Redesigning an antibody against a DUF4406 protein

The target is a DUF4406 domain-containing protein from Burkholderiaceae, possibly just one domain of it: MRICLVGPLPDIAKVDASLFDGEAARLREFGFTVINPAEIDPDGTKSWRDRMRAHIEQIVTCDAVALLPGWERCRAAPLMHHIAATLNLWIFTVDELVDMQRKTAACS

The starting antibody Fv, numbered sequentially along its heavy (H:) and light (L:) chains, is: VH: EVKLLESGPGLVQPSQTLSLTCTVSGFSLTDYAVSWVRQPPGKGLEWIAAITHDGFKFYNSALKSRLSINRDTSKSQVFLKMNSLQTEDTAIYFCTRLDRRNGFDYWGPGTMVTVSS VL: DIQMTQSPPSLSASLGDKVTITCQASQDVYNTLAWYQQKPGKAPRQLIRYTSELALGTPSRFSGSGSGRDFSFSISNVASEDIASYYCLQYNLPNTFGAGTKLEIK

Computed backbone of the complex, before any changes:
Amino acid sequence: MRICLVGPLPDIAKVDASLFDGEAARLREFGFTVINPAEIDPDGTKSWRDRMRAHIEQIVTCDAVALLPGWERCRAAPLMHHIAATLNLWIFTVDELVDMQRKTAACS
Amino acid sequence: EVKLLESGPGLVQPSQTLSLTCTVSGFSLTDYAVSWVRQPPGKGLEWIAAITHDGFKFYNSALKSRLSINRDTSKSQVFLKMNSLQTEDTAIYFCTRLDRRNGFDYWGPGTMVTVSS
Amino acid sequence: DIQMTQSPPSLSASLGDKVTITCQASQDVYNTLAWYQQKPGKAPRQLIRYTSELALGTPSRFSGSGSGRDFSFSISNVASEDIASYYCLQYNLPNTFGAGTKLEIK
Repeated sequence: MRICLVGPLPDIAKVDASLFDGEAARLREFGFTVINPAEIDPDGTKSWRDRMRAHIEQIVTCDAVALLPGWERCRAAPLMHHIAATLNLWIFTVDELVDMQRKTAACS
Repeated sequence: EVKLLESGPGLVQPSQTLSLTCTVSGFSLTDYAVSWVRQPPGKGLEWIAAITHDGFKFYNSALKSRLSINRDTSKSQVFLKMNSLQTEDTAIYFCTRLDRRNGFDYWGPGTMVTVSS
Repeated sequence: DIQMTQSPPSLSASLGDKVTITCQASQDVYNTLAWYQQKPGKAPRQLIRYTSELALGTPSRFSGSGSGRDFSFSISNVASEDIASYYCLQYNLPNTFGAGTKLEIK
């Protein structure tokens, strides 16, 4: 399952990319292929237009999005969420996915 | 024509493991998710588990410790195992096709499982 | 898991009435909300999908609406064949059914 993280990315100032990197690592431990938005333009050299184009190019290849807390409060993430809904992608929170994938002593 | 058909043991004893098979036709398991849903006699519908088009598994959190869902895409079959059966697991078990847009659009007729000593 | 609160648990109507059943989700379900009719001894039948779309063969007197967390299902001109249990389903994963509504004719 290819999953795009959708969370609060700033237009102007760098946000703590370590949040995205940490959540990507959590999901990758369960075997998901994770598209991490913080990895698209790590040096911050792309224009807003080019960053958004790169995000859109990645999300259209995904099966699902995983929402980070605070995603509603920036310009990019609500648009990515709308694209995901329009493409009928699965929509999760990161915590939901992690909780659903935790191993239990189910099969003996 | 899309069809789903459940098969299972009918009667099982407490503490045994339930094994159910859903055989599908008219669509590929690599294109659609399949869910298992159960209904105790006279009660509501309860989702149990799903397996996605690419093989990822999702379980009802209350039942997760006893469940295993698997598939064989070449045989168009989805399998459900439930360990440590109890009398409250007595229900009709349905398999259904899950589409992200359309929900549960096709259902099997269901198979009755009675857990009784 | 997402909680689905379906109301009312039972409903009594006269022929020709309009009835309304509601479902509330504990979080946004992104319009992935369907409504099912079930008669005794039968598999559920989908009536409404994606909040408001009629499934194939659903009579137009059935309707669905809502968004976000709050959803409604209505039957106009209730007929005797509408005696059944009705369930909402949110079908993002993990899936969750409402507890159901029994419709009776008085």

Every structure and outcome here comes from comparing computer predictions, and nothing has been measured.

Round 1 combines H:F58M, H:L98F and H:R101N. H:Phe58 lies against the target's Met1, Phe92, Leu97 and Met100 (unprefixed residues are always the target's), while H:Leu98 touches Trp90 and H:Arg101 touches Asn88. The variant ranks lower than the start, which remains the working design. No reliable complex emerges, so the responsible mutation is unclear.

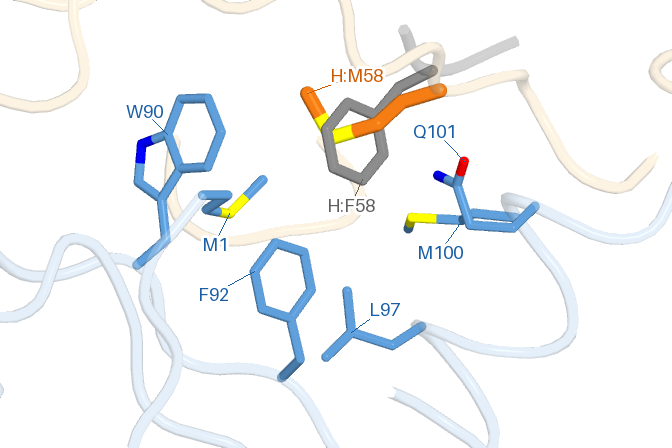
H:F58M near Met1, Phe92, Leu97 and Met100, with the old side chain gray, the new one orange and the target blue. These views use one predicted model apiece and draw its polar contacts as dashes; the text goes by what most predictions agree on, which may be fewer bonds.

Round 2 tries H:T52V, L:Y30F and L:Y91H. H:Thr52 contacts Met1, L:Tyr30 rests on His81 and Ile91, and L:Tyr91 grazes Trp90. Together they are predicted to bind more tightly, and all three are kept. H:Val52 now meets Trp90, L:Phe30 sits against Leu67, Trp71 and Ile91, and L:His91 remains peripheral. Shedding two hydroxyls may suit these greasy surfaces, though the credit is shared.

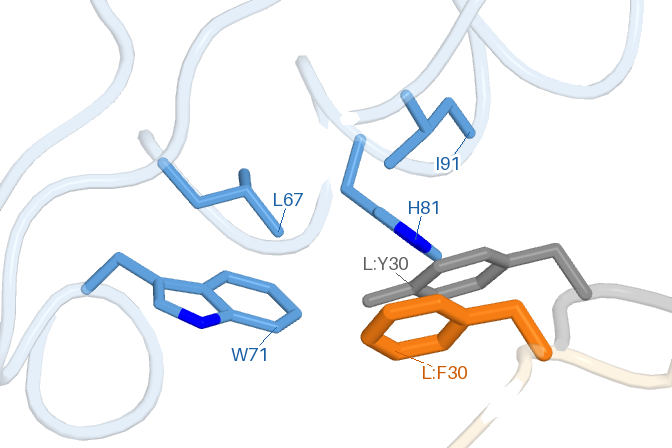
L:Y30F among Leu67, Trp71, His81 and Ile91.

Round 3 makes H:F56S in CDR-H2, replacing a ring that touches Met1, Phe32 and Gln101. This ranks higher and becomes the working design. Serine retains only Met1, but H:Lys57 and H:Tyr59 gain backbone hydrogen bonds to Gln101 and Met100, and H:Trp47 reaches Met100. Less bulk probably lets this stretch settle against the target.

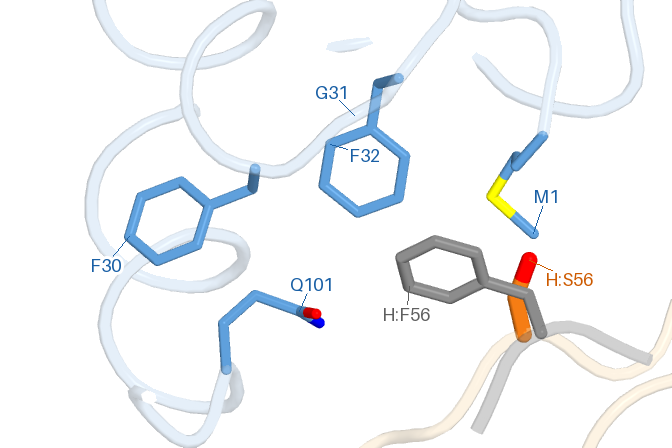
H:F56S beside Met1, Phe32 and Gln101.

Round 4 tests H:R100L in CDR-H3. The arginine hydrogen-bonds to Asn88 and the backbones of Ala85 and Leu89, and leans on Trp90 and Ile91. Predicted binding is much weaker. Leucine still touches Asn88, Leu89 and Trp90, but its side chain cannot donate hydrogen bonds, which likely explains the loss.

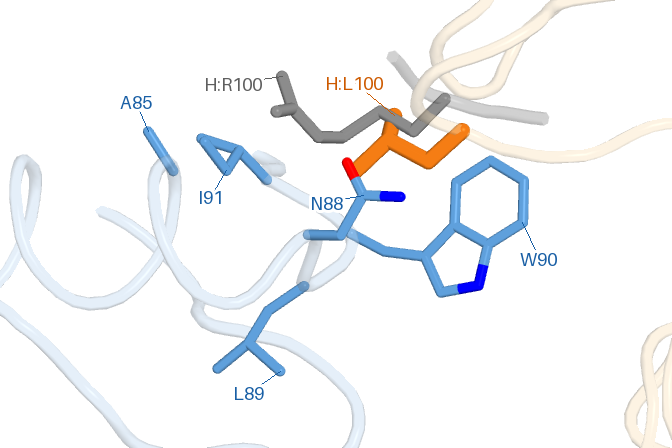
H:R100L with Ala85, Asn88, Leu89, Trp90 and Ile91.

In round 5, H:Y59G removes a ring that lies against Arg102, at a residue whose backbone bonds to that of Met100. The mutation is expected to hurt. Glycine only brushes Met100 and Thr104, and the backbone bond disappears, suggesting that the ring helps hold the main chain in position.

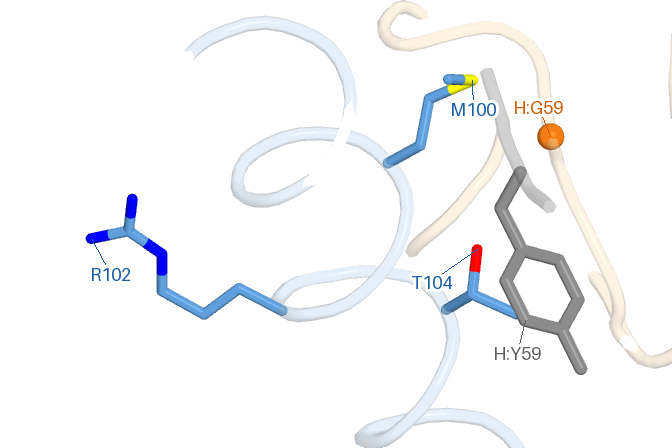
H:Y59G near Met100, Arg102 and Thr104.

Round 6 brings together H:A33L, H:Y59N and L:L93V. H:Ala33 just reaches Trp90, H:Tyr59 holds Met100 and Arg102, and L:Leu93 nestles against Trp90, Phe92 and Met100. The combination ranks far lower, with no dependable binding geometry. Losing the tyrosine may contribute, as may reshaping two side chains beside Trp90.

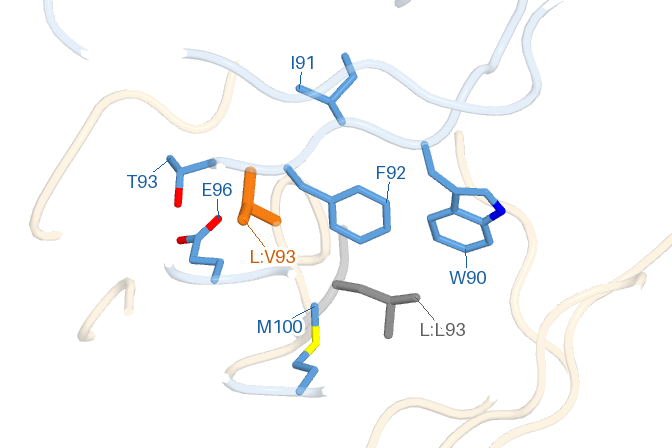
L:L93V overlaid on the earlier pose, near Trp90, Phe92 and Met100.

Round 7 applies H:D54N, H:S56G and H:R100M. H:Asp54 bonds to the Met1 backbone despite sitting near the like-charged Asp63, H:Ser56 touches Met1, and H:Arg100 bonds around Asn88. This version is predicted to bind far more weakly. H:Asn54 bonds to Asp63 instead, H:Gly56 loses contact, and H:Met100 fills the arginine's site without its hydrogen bonds. As with leucine, nonpolar contact seems a poor substitute there.

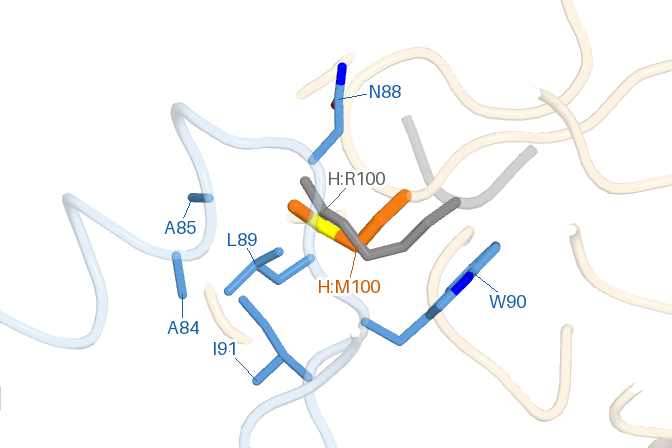
H:R100M against Ala85, Asn88, Leu89, Trp90 and Ile91.

Round 8 changes the Met1 contact with H:S56F, a hydrogen bond to Asn88 with H:D99N, and the ring on Trp71 and His81 with L:F30L. The ranking falls sharply. H:Phe56 covers Met1, Gly31 and Phe32, H:Asn99 lets go, and L:Leu30 touches His81, Ala85 and Ile91. H:Tyr59 loses its backbone bond, consistent with bulk at H:56 interfering, although any of the three could contribute.

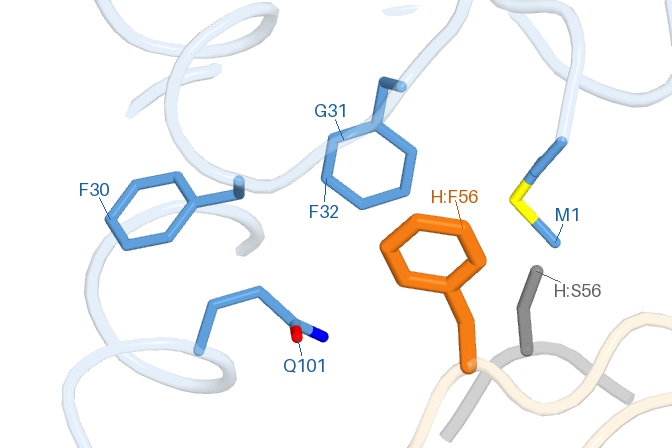
H:S56F beside Met1, Gly31 and Phe32.

Round 9 uses H:Y59K, H:D99Q and H:R100G, replacing the partner of Met100 and Arg102 along with two residues that bond to Asn88. These mutations are expected to hurt badly. The lysine finds no lasting contact, and the other two only skim the target. H:Arg101 moves onto Leu89, Trp90 and Ile91, apparently without making up for the lost bonds.

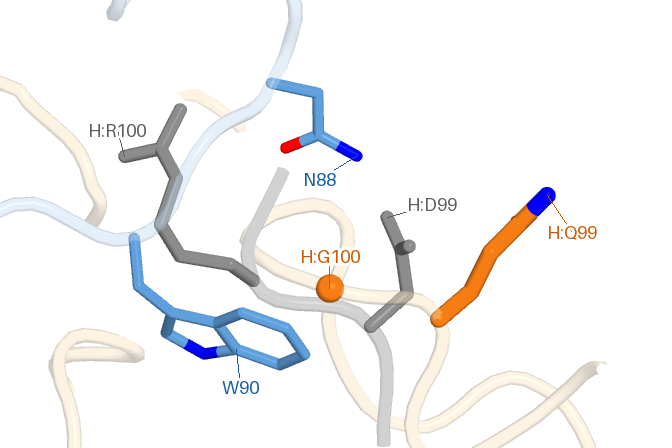
H:R100G and H:D99Q near Asn88 and Trp90, with the old binder overlaid on the new pose.

Round 10 makes the single mutation H:Y59V, where tyrosine engages Met100 and Arg102. The model predicts much weaker binding. Valine has no stable contact, and neighboring H:Lys57 loses its bond to Gln101. Hydrophobicity alone seems insufficient here, and the long, flat ring may be what matters.

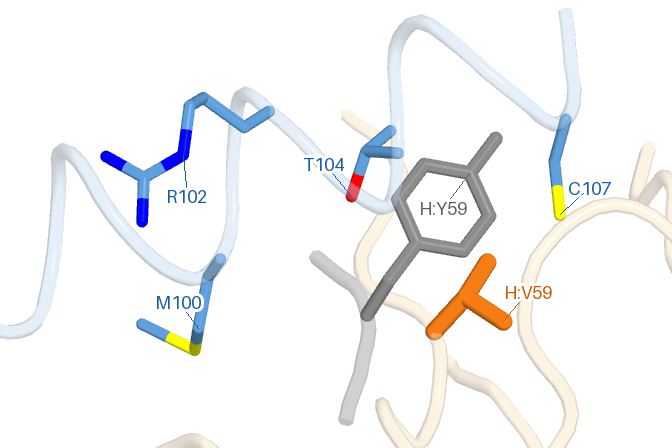
H:Y59V near Met100, Arg102, Thr104 and Cys107.

Round 11 turns to CDR-L3 with L:N92L. The asparagine touches Ile91 and hydrogen-bonds to its backbone. Leucine ranks far lower, and the prediction cannot place the antibody with confidence. A nonpolar side chain may sit badly against the exposed backbone of this target strand.

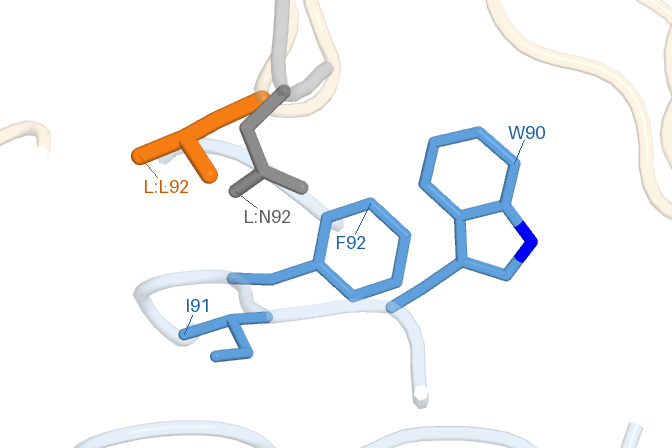
L:N92L overlaid on the earlier pose, beside Trp90, Ile91 and Phe92.

Round 12 introduces H:V52D at a Trp90 contact, H:Y59R at the Met100 and Arg102 contact, and L:F30W against Trp71 and His81. Predicted binding weakens greatly, and no trustworthy arrangement appears. An acid beside Trp90, a positive charge beside Arg102 and an oversized ring are all plausible causes.

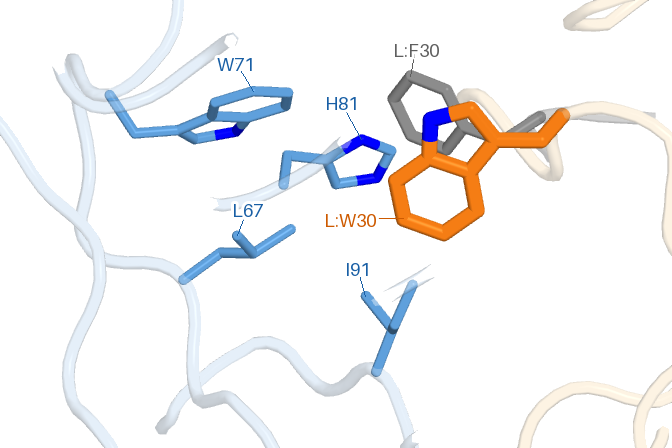
L:F30W overlaid on the earlier pose, among Leu67, Trp71, His81 and Ile91.

Round 13 groups H:F58Y, H:R100P and L:L93F. H:Phe58 and L:Leu93 share Phe92 and Met100, while H:Arg100 bonds to Ala85, Asn88 and Leu89. The set is expected to hurt severely. The complex is too uncertain to read, but proline cannot supply arginine's hydrogen bonds, and the two larger side chains may crowd the hydrophobic patch.

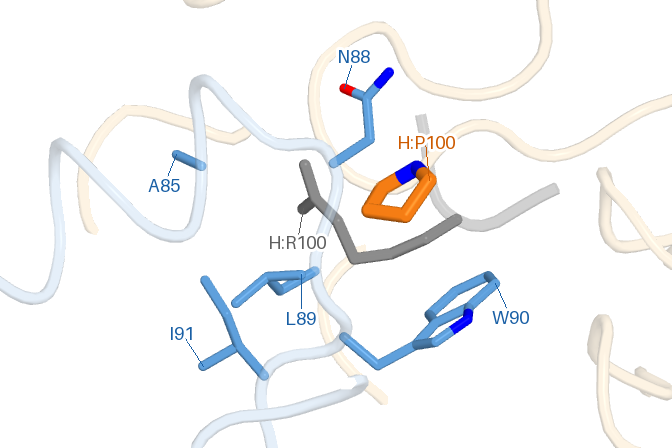
H:R100P near Ala85, Asn88, Leu89, Trp90 and Ile91.

Round 14 tries H:L98M, L:F30E and L:P94V. The outgoing leucine touches Trp90, the phenylalanine Trp71 and His81, and the proline Glu96 and Met100. This design ranks much lower. H:Met98 keeps Trp90, L:Val94 keeps only Met100, and L:Glu30 bonds to His81 but leaves Trp71. Lost aromatic contact may matter, as may the disappearance of the H:Lys57 and H:Tyr59 backbone bonds.

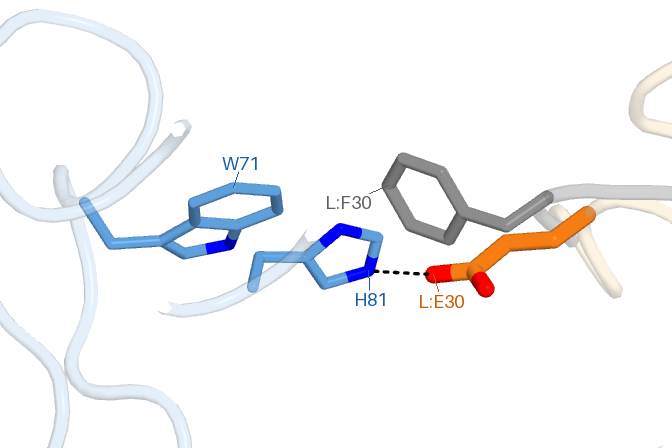
L:F30E beside Trp71 and His81.

Round 15 alters three residues with no regular target contact, through H:F104V, L:V29L and L:N95Q. The result is predicted to bind more tightly and becomes the working design. The new residues stay off the target too. Elsewhere, H:Ala33 settles on Trp90 and L:Asp1 is no longer near the like-charged Asp99, while L:Gln27 and L:Asn92 lose hydrogen bonds. The contacts offer no clear explanation, though the loops may have shifted.

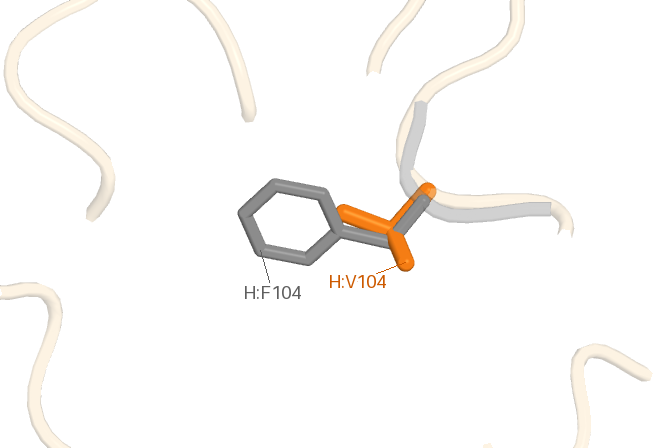
H:F104V, with no target residue close enough to draw.

Round 16 tests H:D54H, replacing the aspartate that bonds to the Met1 backbone close to Asp63. It ranks lower. Histidine removes the like-charge pairing and bonds to Asp63, but it gives up Met1, and H:His53 loses its own hold on Asp63. The new bond appears to cost more than it brings.

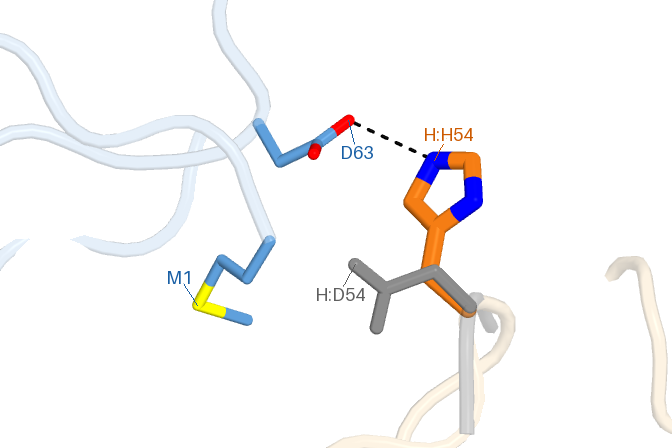
H:D54H with Met1 and Asp63.

Round 17 combines H:F58V, H:R100Q and L:N92L. H:Phe58 spans Met1, Phe92, Leu97 and Met100, H:Arg100 bonds around Asn88, and L:Asn92 now only grazes Ile91. Far weaker binding is predicted, with no convincing placement on the target. L:N92L was damaging alone, so the effects of the other two remain unresolved.

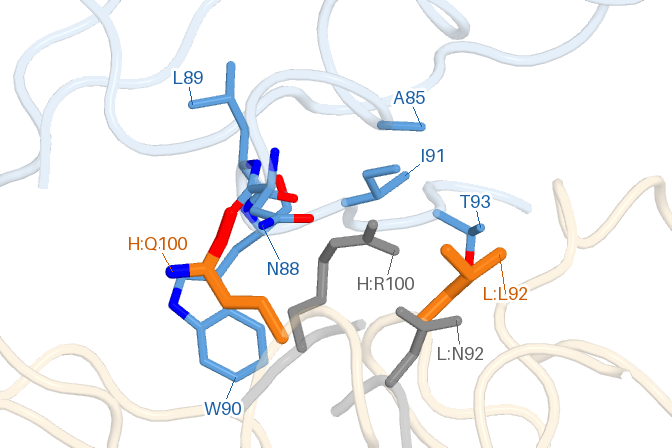
H:R100Q and L:N92L near Ala85, Asn88, Trp90 and Ile91.

Round 18 makes L:F30L by itself, replacing the CDR-L1 ring on Trp71 and His81. This is expected to hurt. Leucine keeps His81 but loses Trp71, suggesting that an aromatic ring bridges the two better.

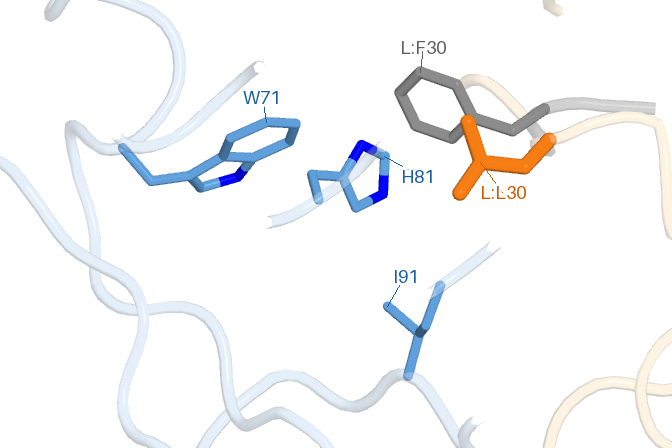
L:F30L near Trp71, His81 and Ile91.

The best design overall is the one from round 15, which ranks far higher than the start and has a confidently predicted interface. It carries H:T52V, H:F56S, H:F104V, L:V29L, L:Y30F, L:Y91H and L:N95Q: VH: EVKLLESGPGLVQPSQTLSLTCTVSGFSLTDYAVSWVRQPPGKGLEWIAAIVHDGSKFYNSALKSRLSINRDTSKSQVFLKMNSLQTEDTAIYFCTRLDRRNGVDYWGPGTMVTVSS VL: DIQMTQSPPSLSASLGDKVTITCQASQDLFNTLAWYQQKPGKAPRQLIRYTSELALGTPSRFSGSGSGRDFSFSISNVASEDIASYYCLQHNLPQTFGAGTKLEIK

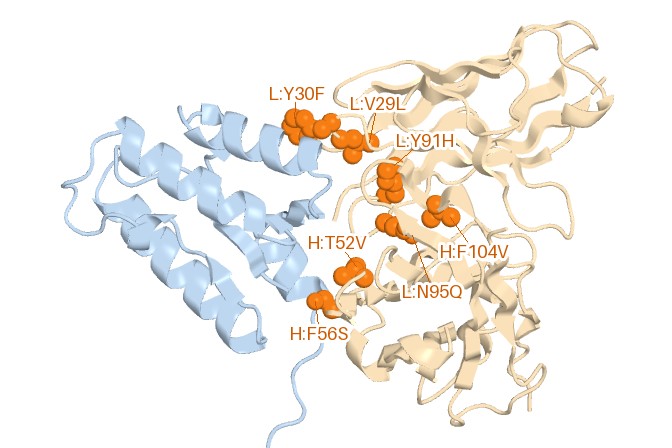
The final complex, with the target pale blue, the antibody pale orange and the mutated side chains as orange spheres.

The predictions favor a hydrophobic core surrounded by hydrogen bonds to the target's backbone. H:Ala33, H:Val52, H:Leu98 and L:Leu93 surround Trp90, while H:Phe58 covers Met1, Phe92, Leu97 and Met100, although none of these was tested alone. Single mutations give firmer support for arginine at H:100, bonding to Ala85, Asn88 and Leu89, and for tyrosine at H:59, beside Met100 and Arg102. They also favor a small serine at H:56, aspartate at H:54 for the Met1 backbone, and phenylalanine at L:30 for Trp71 and His81. Asparagine is preferred to leucine at L:92, even though its hydrogen bond seems dispensable.

The predictions argue against nonpolar replacements for H:Arg100, removing the rings at H:59 or L:30, adding bulk at H:56, and giving up the Met1 bond just to relieve a nearby like charge.